Designing a minibinder against a bacterial RNA-directed DNA polymerase

The target is a bacterial RNA-directed DNA polymerase, possibly a single domain of it.

Target sequence: MSLTTPPSVQKLQKALHDKAKGSPNFRFYALYDKVYREDVMAFAYECCKANRGAAGVDGQTFEDIEEYGVKKWLDELTQELKSRTYRPQPVRRVYIPKPDGKQRPLGVPAIRERVAQTAAVLVLEPIFEADLQPEQYAYRADRSALDAVRHVHKLLNTGHGQIVDADLSGYFDSIPHSDLLKSVARRIVDGAMLHLIKMWLEAPVEETDEKGNKHRSTRNRDEGQGTPQGAPISPLLSNLYMRRFVLGWKKLGHEKRLSAHIVNYADDLVICCRGQAEEALAVMRDIMTKLKLTVNETKTRVCKLPEEKFDFLG

Starting binder sequence: MDILEEMERVLADGNRLLSVQIQLLRDSPDDPFVTLVMRLRYQTPDGEIRTVELSERFRWRPR

Computed backbone of the complex, before any changes:
Amino acid sequence: MSLTTPPSVQKLQKALHDKAKGSPNFRFYALYDKVYREDVMAFAYECCKANRGAAGVDGQTFEDIEEYGVKKWLDELTQELKSRTYRPQPVRRVYIPKPDGKQRPLGVPAIRERVAQTAAVLVLEPIFEADLQPEQYAYRADRSALDAVRHVHKLLNTGHGQIVDADLSGYFDSIPHSDLLKSVARRIVDGAMLHLIKMWLEAPVEETDEKGNKHRSTRNRDEGQGTPQGAPISPLLSNLYMRRFVLGWKKLGHEKRLSAHIVNYADDLVICCRGQAEEALAVMRDIMTKLKLTVNETKTRVCKLPEEKFDFLG
Amino acid sequence: MDILEEMERVLADGNRLLSVQIQLLRDSPDDPFVTLVMRLRYQTPDGEIRTVELSERFRWRPR
Repeated sequence: MSLTTPPSVQKLQKALHDKAKGSPNFRFYALYDKVYREDVMAFAYECCKANRGAAGVDGQTFEDIEEYGVKKWLDELTQELKSRTYRPQPVRRVYIPKPDGKQRPLGVPAIRERVAQTAAVLVLEPIFEADLQPEQYAYRADRSALDAVRHVHKLLNTGHGQIVDADLSGYFDSIPHSDLLKSVARRIVDGAMLHLIKMWLEAPVEETDEKGNKHRSTRNRDEGQGTPQGAPISPLLSNLYMRRFVLGWKKLGHEKRLSAHIVNYADDLVICCRGQAEEALAVMRDIMTKLKLTVNETKTRVCKLPEEKFDFLG
Repeated sequence: MDILEEMERVLADGNRLLSVQIQLLRDSPDDPFVTLVMRLRYQTPDGEIRTVELSERFRWRPR
């Protein structure tokens, strides 16, 4: 359940989307001041509060902010953004179990970072929605996991029964910052906005060991990769990076040549083929290498229906 | 029955789809028909995880 976007924010989002859609090569140069608009920041706070989530490194809760005064708290964050003195705190690393017994790393930003990132998403999302591909389903308004399944169903009913069931190792942590920022810069020339995104990508990661001692890592900055899964901006950035694969597949002619159609949901990826699924897998591997992404060879396989089965969305 | 309509019905009451397993079953290699099976794992608003199996029969045309 999402909150209803205030009319003033809807108007901004519609204007940005209409401009992006109507002018595919237009690059937006004046976005940063829209991030710290009072209405955008206030709605971002309400969205973050509705999602709740664990506290970040500063331990601050929504209850703490309510006691302090929400308007005062937002005005202070807004002033930091406006004056360019805002600097993100480290992201707190937590781990959640997966069905296969392994752990999925999540990054939990402080509420200040979650609010600022959500405000940025409110501005950026309508722009990039114009560019995202029809085969991408996750994290998009008016699109659902069921819509992705409907697409797979149609492909099966039209003879696409050789499935490349692809798995990417640590997708969110593997996305290279420089290539990701180039994807953002394709539509965004606002230097303050690009700097803000870069600061979030480079924010240190904090872990707590079994003794309760805290350790901070700058590995993401030093290696130039990753956007922490769990941060509000990471869904948008992950779709922007996956767009390279989806669009490249089509532009390079692989969809038509191999009768091989992508359905993508976040880091989940299937390629539904009429035949030649082994070649489709080989081409997918080559593209992923060029994108500096790692295919999980243990989980990635070709499934030939009706003899085999495959899992989607999980 | 339309398997997609049934999935929509299952997911309508605030239920959240977690995963789906997709399989085609055929009684013999010469049978022109298959049974599409979708096994859904979903979470209720109360947080309970449930599974349901949905199926639909259709003529298989692989090429």

All structures and effects described here come from computation, and none has been measured in an experiment.

Step 1 applies Val20Tyr + Gln21Tyr + Phe58Leu to the starting binder. In its first strand, Val20 makes a backbone hydrogen bond with target Phe312, while Gln21 lies against target Lys309 and hydrogen-bonds to Asp311. Phe58, in the third strand, rests on target Asn157. Computed binding goes down sharply, and the binder can no longer be placed reliably. The tyrosines may crowd the strand pairing, although no single change can be blamed. The starting design remains the current lead.

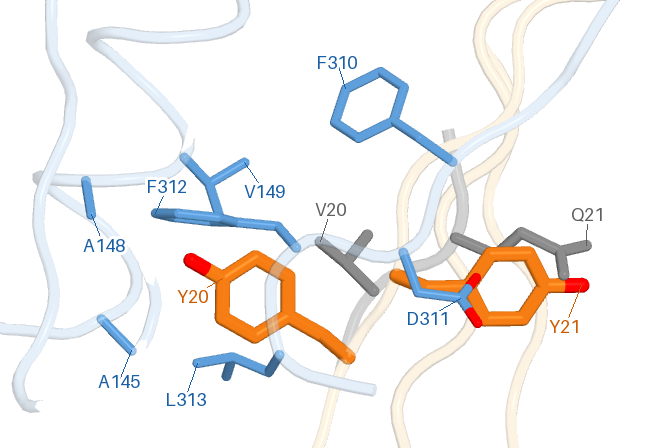
Val20Tyr + Gln21Tyr near target Val149 and Phe310 to Leu313, with old side chains gray, new ones orange and target residues blue. In every panel, a dashed line is a polar contact in that particular model; the text goes by what most predictions agree on, which may be fewer bonds.

Step 2 tries Leu4Ile + Arg61Gly. Leu4, in the binder's helix, touches target Arg150 and His153, and the loop residue Arg61 only grazes target Thr158 and Gly159. Predicted affinity is about the same, so neither change is kept. Ile4 has the same partners as leucine, and Gly61 gives up a contact that was probably worth little.

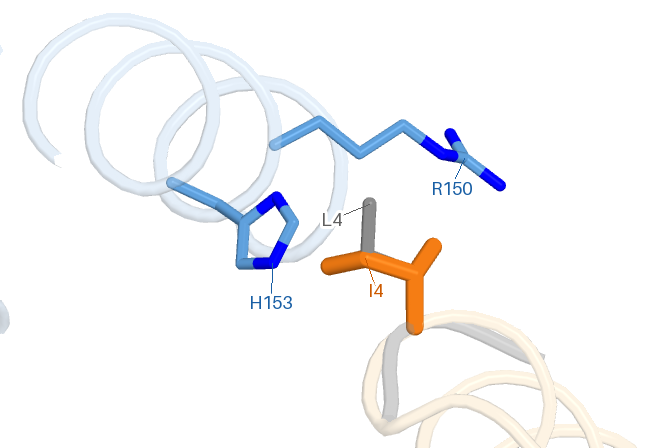
Leu4Ile beside target Arg150 and His153.

Step 3 combines Glu8Ile + Leu18His + Leu36Phe. Glu8, in the helix, leans on target Leu146 and forms a salt bridge with Arg150. The strand residues Leu18 and Leu36 only brush the target. The predicted effect is negative, and the set is dropped. Ile8 retains Leu146 but cannot form the salt bridge. Phe36 reaches target His153 and Leu156, while binder Met38 and Leu17 lose their packing. Either the missing charge pair or the disturbed packing could be responsible.

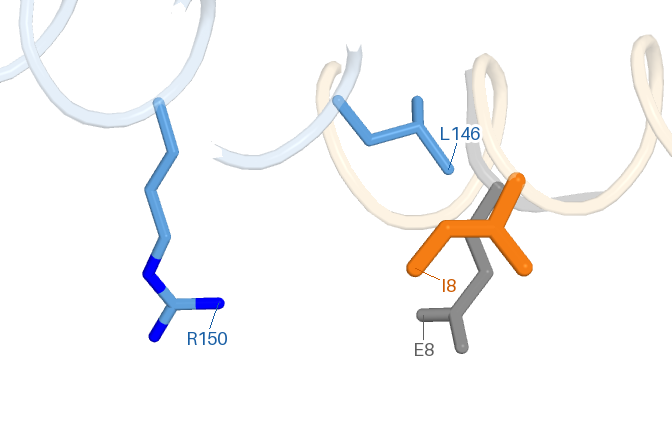
Glu8Ile beside target Leu146 and Arg150.

Step 4 is Leu24Met, at a first-strand position that touches target Leu305 and Pro306. Predicted affinity increases, and this design becomes the current lead. Met24 holds both contacts and adds target Leu156, while binder Leu17 picks up target Ala145. The longer, flexible side chain probably spans this hydrophobic patch between loop and helix better than branched leucine does.

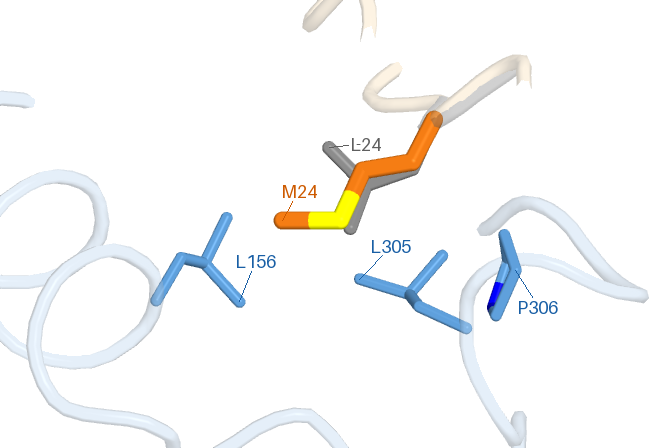
Leu24Met among target Leu156, Leu305 and Pro306.

Step 5 tests Leu4Ile alone, again replacing the leucine that meets target Arg150 and His153. The change is predicted to be harmless but brings no gain, and it is not kept. Both contacts persist, and binder Ile3 now touches His153 as well. The two isomers seem interchangeable here.

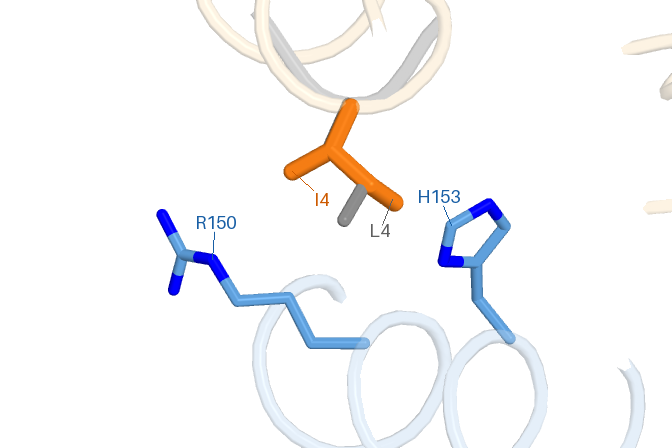
Leu4Ile with target Arg150 and His153.

Step 6 makes Glu8Asp + Phe58Glu, altering the residue that engages target Leu146 and Arg150 and the ring that covers target Asn157. Computed binding goes down steeply, and the pair is discarded. The shorter Asp8 preserves the salt bridge but loses Leu146, and Glu58 hardly reaches His153 and Asn157. Lost packing at either site, or the cost of a new charge at position 58, may explain the drop.

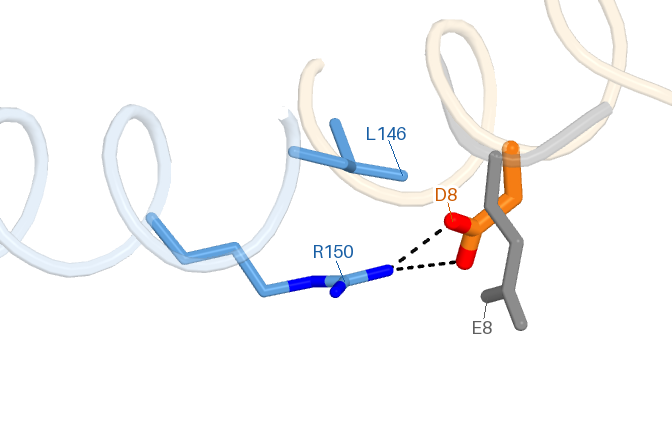
Glu8Asp beside target Leu146 and Arg150.

Step 7 introduces Gln23Met in the first strand, where glutamine lies along target Lys309. The predicted effect is neutral, and the current lead stands. Met23 touches the same lysine, while binder Met24 slips off target Leu156. Extra hydrophobicity at position 23 appears to offer little.

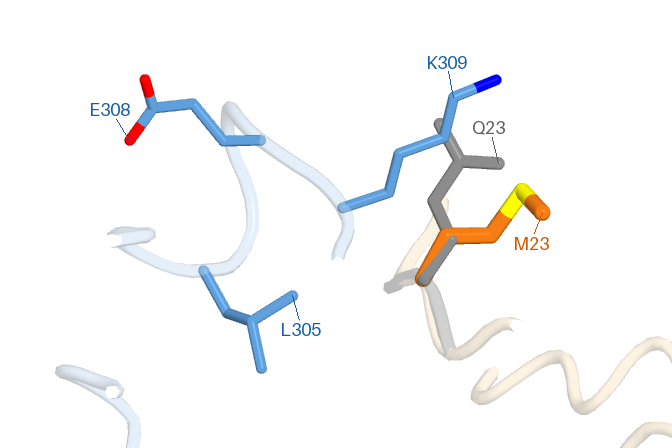
Gln23Met near target Leu305, Glu308 and Lys309.

Step 8 joins Leu4Ile + Met7Ala + Gln23Glu. Leu4 touches target Arg150 and His153, its helix neighbor Met7 touches target Leu146 and Val149, and Gln23 touches target Lys309. Computed binding goes up, and all three changes enter the current lead. Ala7 retains only Leu146, Ile4 adds Val149, and binder Ile3 meets His153. The small alanine may let the helix settle differently, and Glu23 may be attracted to Lys309, although no salt bridge appears. Leu4Ile alone is neutral, so the gain seems to need at least one of the other changes.

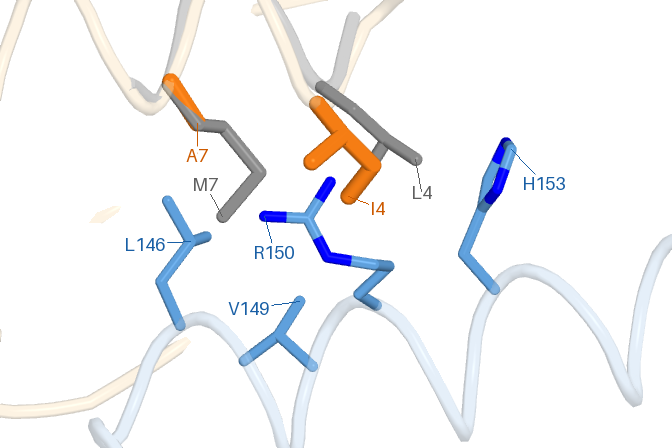
Leu4Ile + Met7Ala against target Leu146, Val149, Arg150 and His153.

Step 9 examines Ile4Thr + Glu8Val + Gln21Ile. Ile4 sits on target Val149, Arg150 and His153, Glu8 pairs with Arg150, and Gln21 hydrogen-bonds to target Asp311. The combination is expected to hurt and is set aside. Thr4 loses Val149, while Val8 and Ile21 keep their packing but lose the salt bridge and the hydrogen bond. This suggests that packing alone does not replace those polar links, though the three effects cannot be separated.

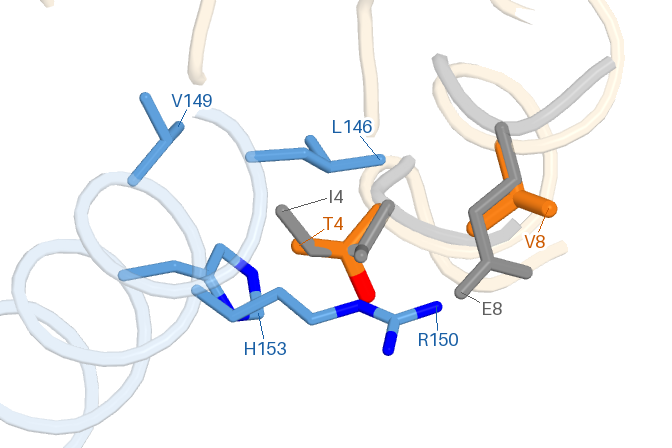
Ile4Thr + Glu8Val against target Leu146, Val149, Arg150 and His153.

Step 10 makes Val20Tyr + Ile22Tyr. The original residues pair through their backbones with target Phe312 and Phe310, respectively, and also nestle against them. Predicted affinity decreases greatly, no dependable bound arrangement emerges, and the changes are rejected. As in step 1, a ring at position 20 may be too bulky for the backbones to meet.

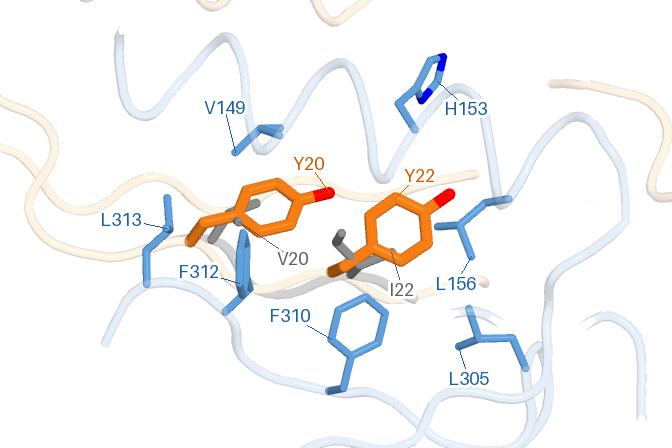
Val20Tyr + Ile22Tyr near target Val149, His153, Phe310 and Phe312.

Step 11 tries Ile22Phe + Phe58Gln, at the positions facing target Phe310 and Asn157. Computed binding holds steady, and the pair is not adopted. Phe22 keeps the backbone bond and adds target Val152 and Leu156, and Gln58 hydrogen-bonds to Asn157. Binder Ala7, Val20 and Met38 each lose some earlier packing, which may offset these additions. Position 22 can apparently accommodate a ring.

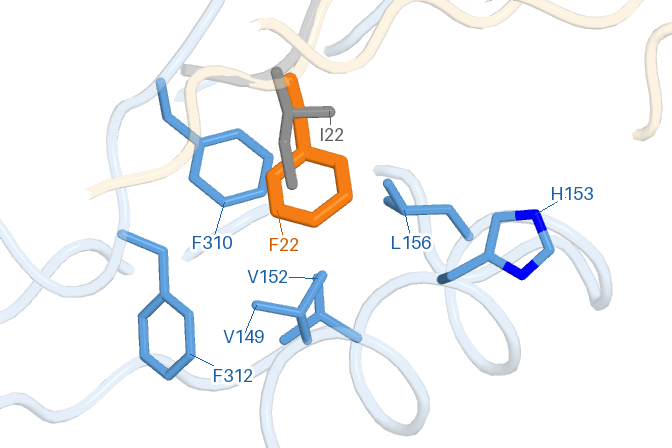
Ile22Phe among target Val152, Leu156 and Phe310.

Step 12 applies Ile3Val + Phe58Met. Ile3 rests on target His153, and Phe58 on target Asn157. The pair is predicted to be helpful and joins the current lead. Val3 now only skims His153, and Met58 keeps the Asn157 contact, so the contacts do not explain the gain.

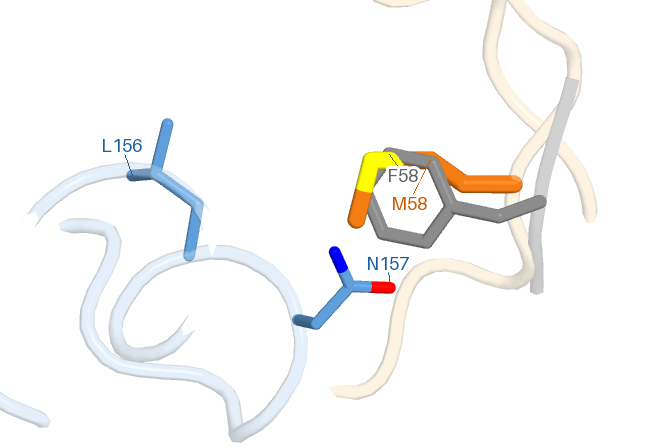
Phe58Met beside target Leu156 and Asn157.

Step 13 is Thr35Ile, at a second-strand position with no lasting target contact. Predicted affinity is essentially unchanged, and threonine stays. Ile35 does not engage the target either, which probably accounts for the result.

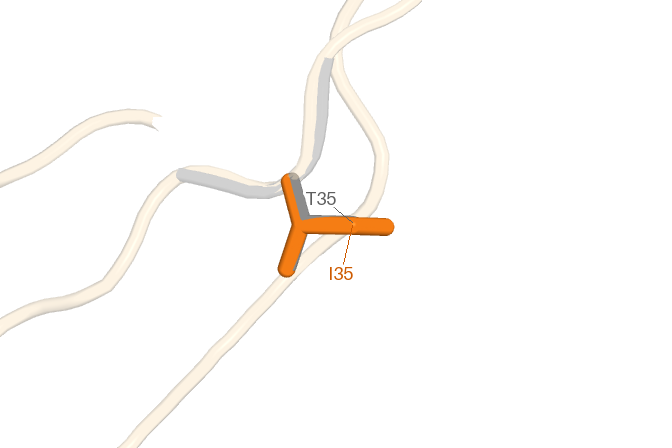
Thr35Ile, with no target residue near enough to draw.

Step 14 makes Val37Ile in the same strand, where valine also lacks a stable target partner. The predicted effect is neutral, and valine is retained. The added methyl group likewise seems to lie outside the interface.

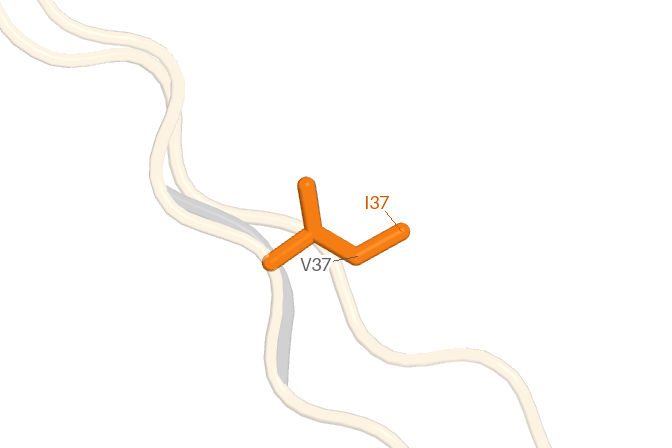
Val37Ile, with no target residue near enough to draw.

Step 15 combines Val3Tyr + Val20Phe. Val3 lightly touches target His153, and Val20 makes the backbone bond with target Phe312. The pair is predicted to be very harmful, gives no trustworthy complex, and is dropped. Every variant with an aromatic residue at position 20 has behaved this way, which points to crowding there, although that change is never made alone.

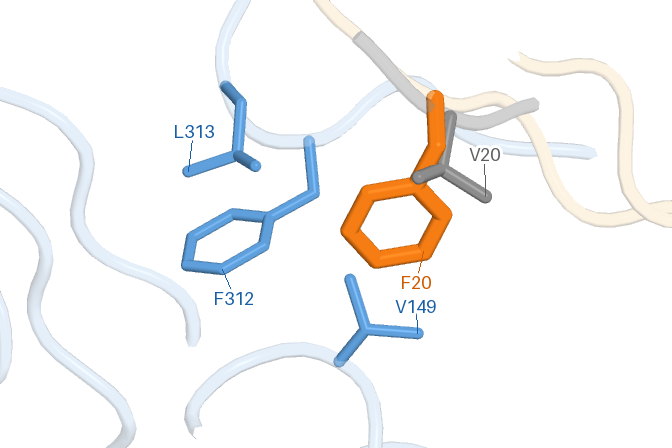
Val20Phe near target Val149, Phe312 and Leu313.

Step 16 tests Met38Phe in the second strand, where methionine lies on target Val149 and His153. Computed binding stays level, so Met38 remains. The ring touches the same residues, suggesting that either hydrophobic side chain can cover this surface.

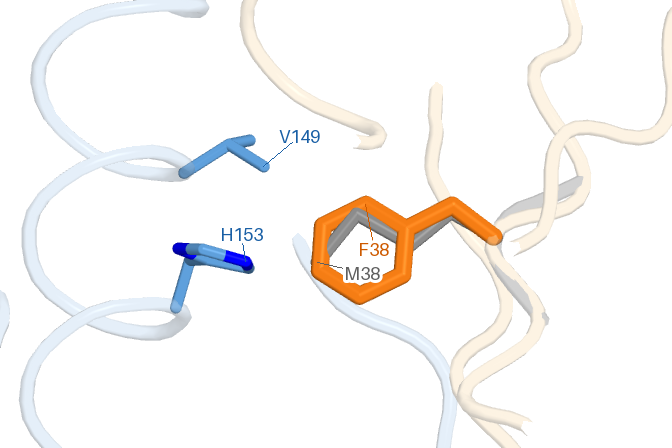
Met38Phe beside target Val149 and His153.

The best design overall comes from step 12 and carries Ile3Val + Leu4Ile + Met7Ala + Gln23Glu + Leu24Met + Phe58Met. Its computed binding is far better than that of the starting design, and its interface is predicted with confidence.

Final binder sequence: MDVIEEAERVLADGNRLLSVQIEMLRDSPDDPFVTLVMRLRYQTPDGEIRTVELSERMRWRPR

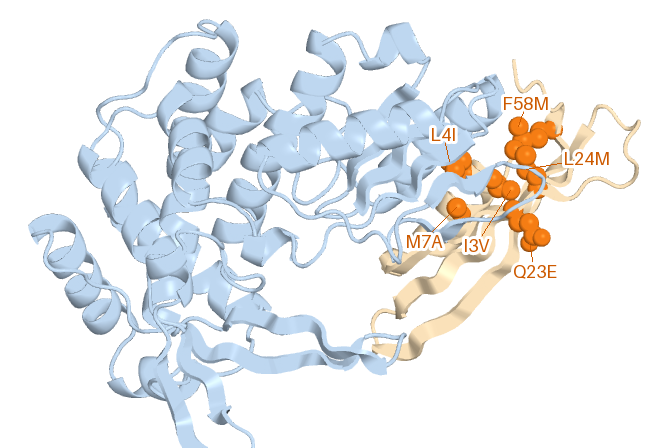
The final complex, with the target pale blue, the binder pale orange and side chains that differ from the start as orange spheres.

The predictions favor a binder whose strand pairs with target Phe310 and Phe312 through the backbones of positions 22 and 20. They favor a small valine at 20, a hydrophobic residue at 22, and a hydrogen-bonding glutamine at 21 for target Asp311. Methionine at 24, the only change shown to help on its own, reaches target Leu156, Leu305 and Pro306.

Against the target helix, they favor isoleucine at binder position 4 with alanine at 7, a hydrophobic residue at 38, and a glutamate at 8 that reaches both target Leu146 and Arg150. Binder Val3, Ile4, Ala7, Glu23 and Met58 are supported only as parts of combinations. The features to avoid, also inferred from combined changes, are an aromatic ring at 20, a shorter or uncharged residue at 8, loss of the hydrogen bond at 21, and a negative charge at 58.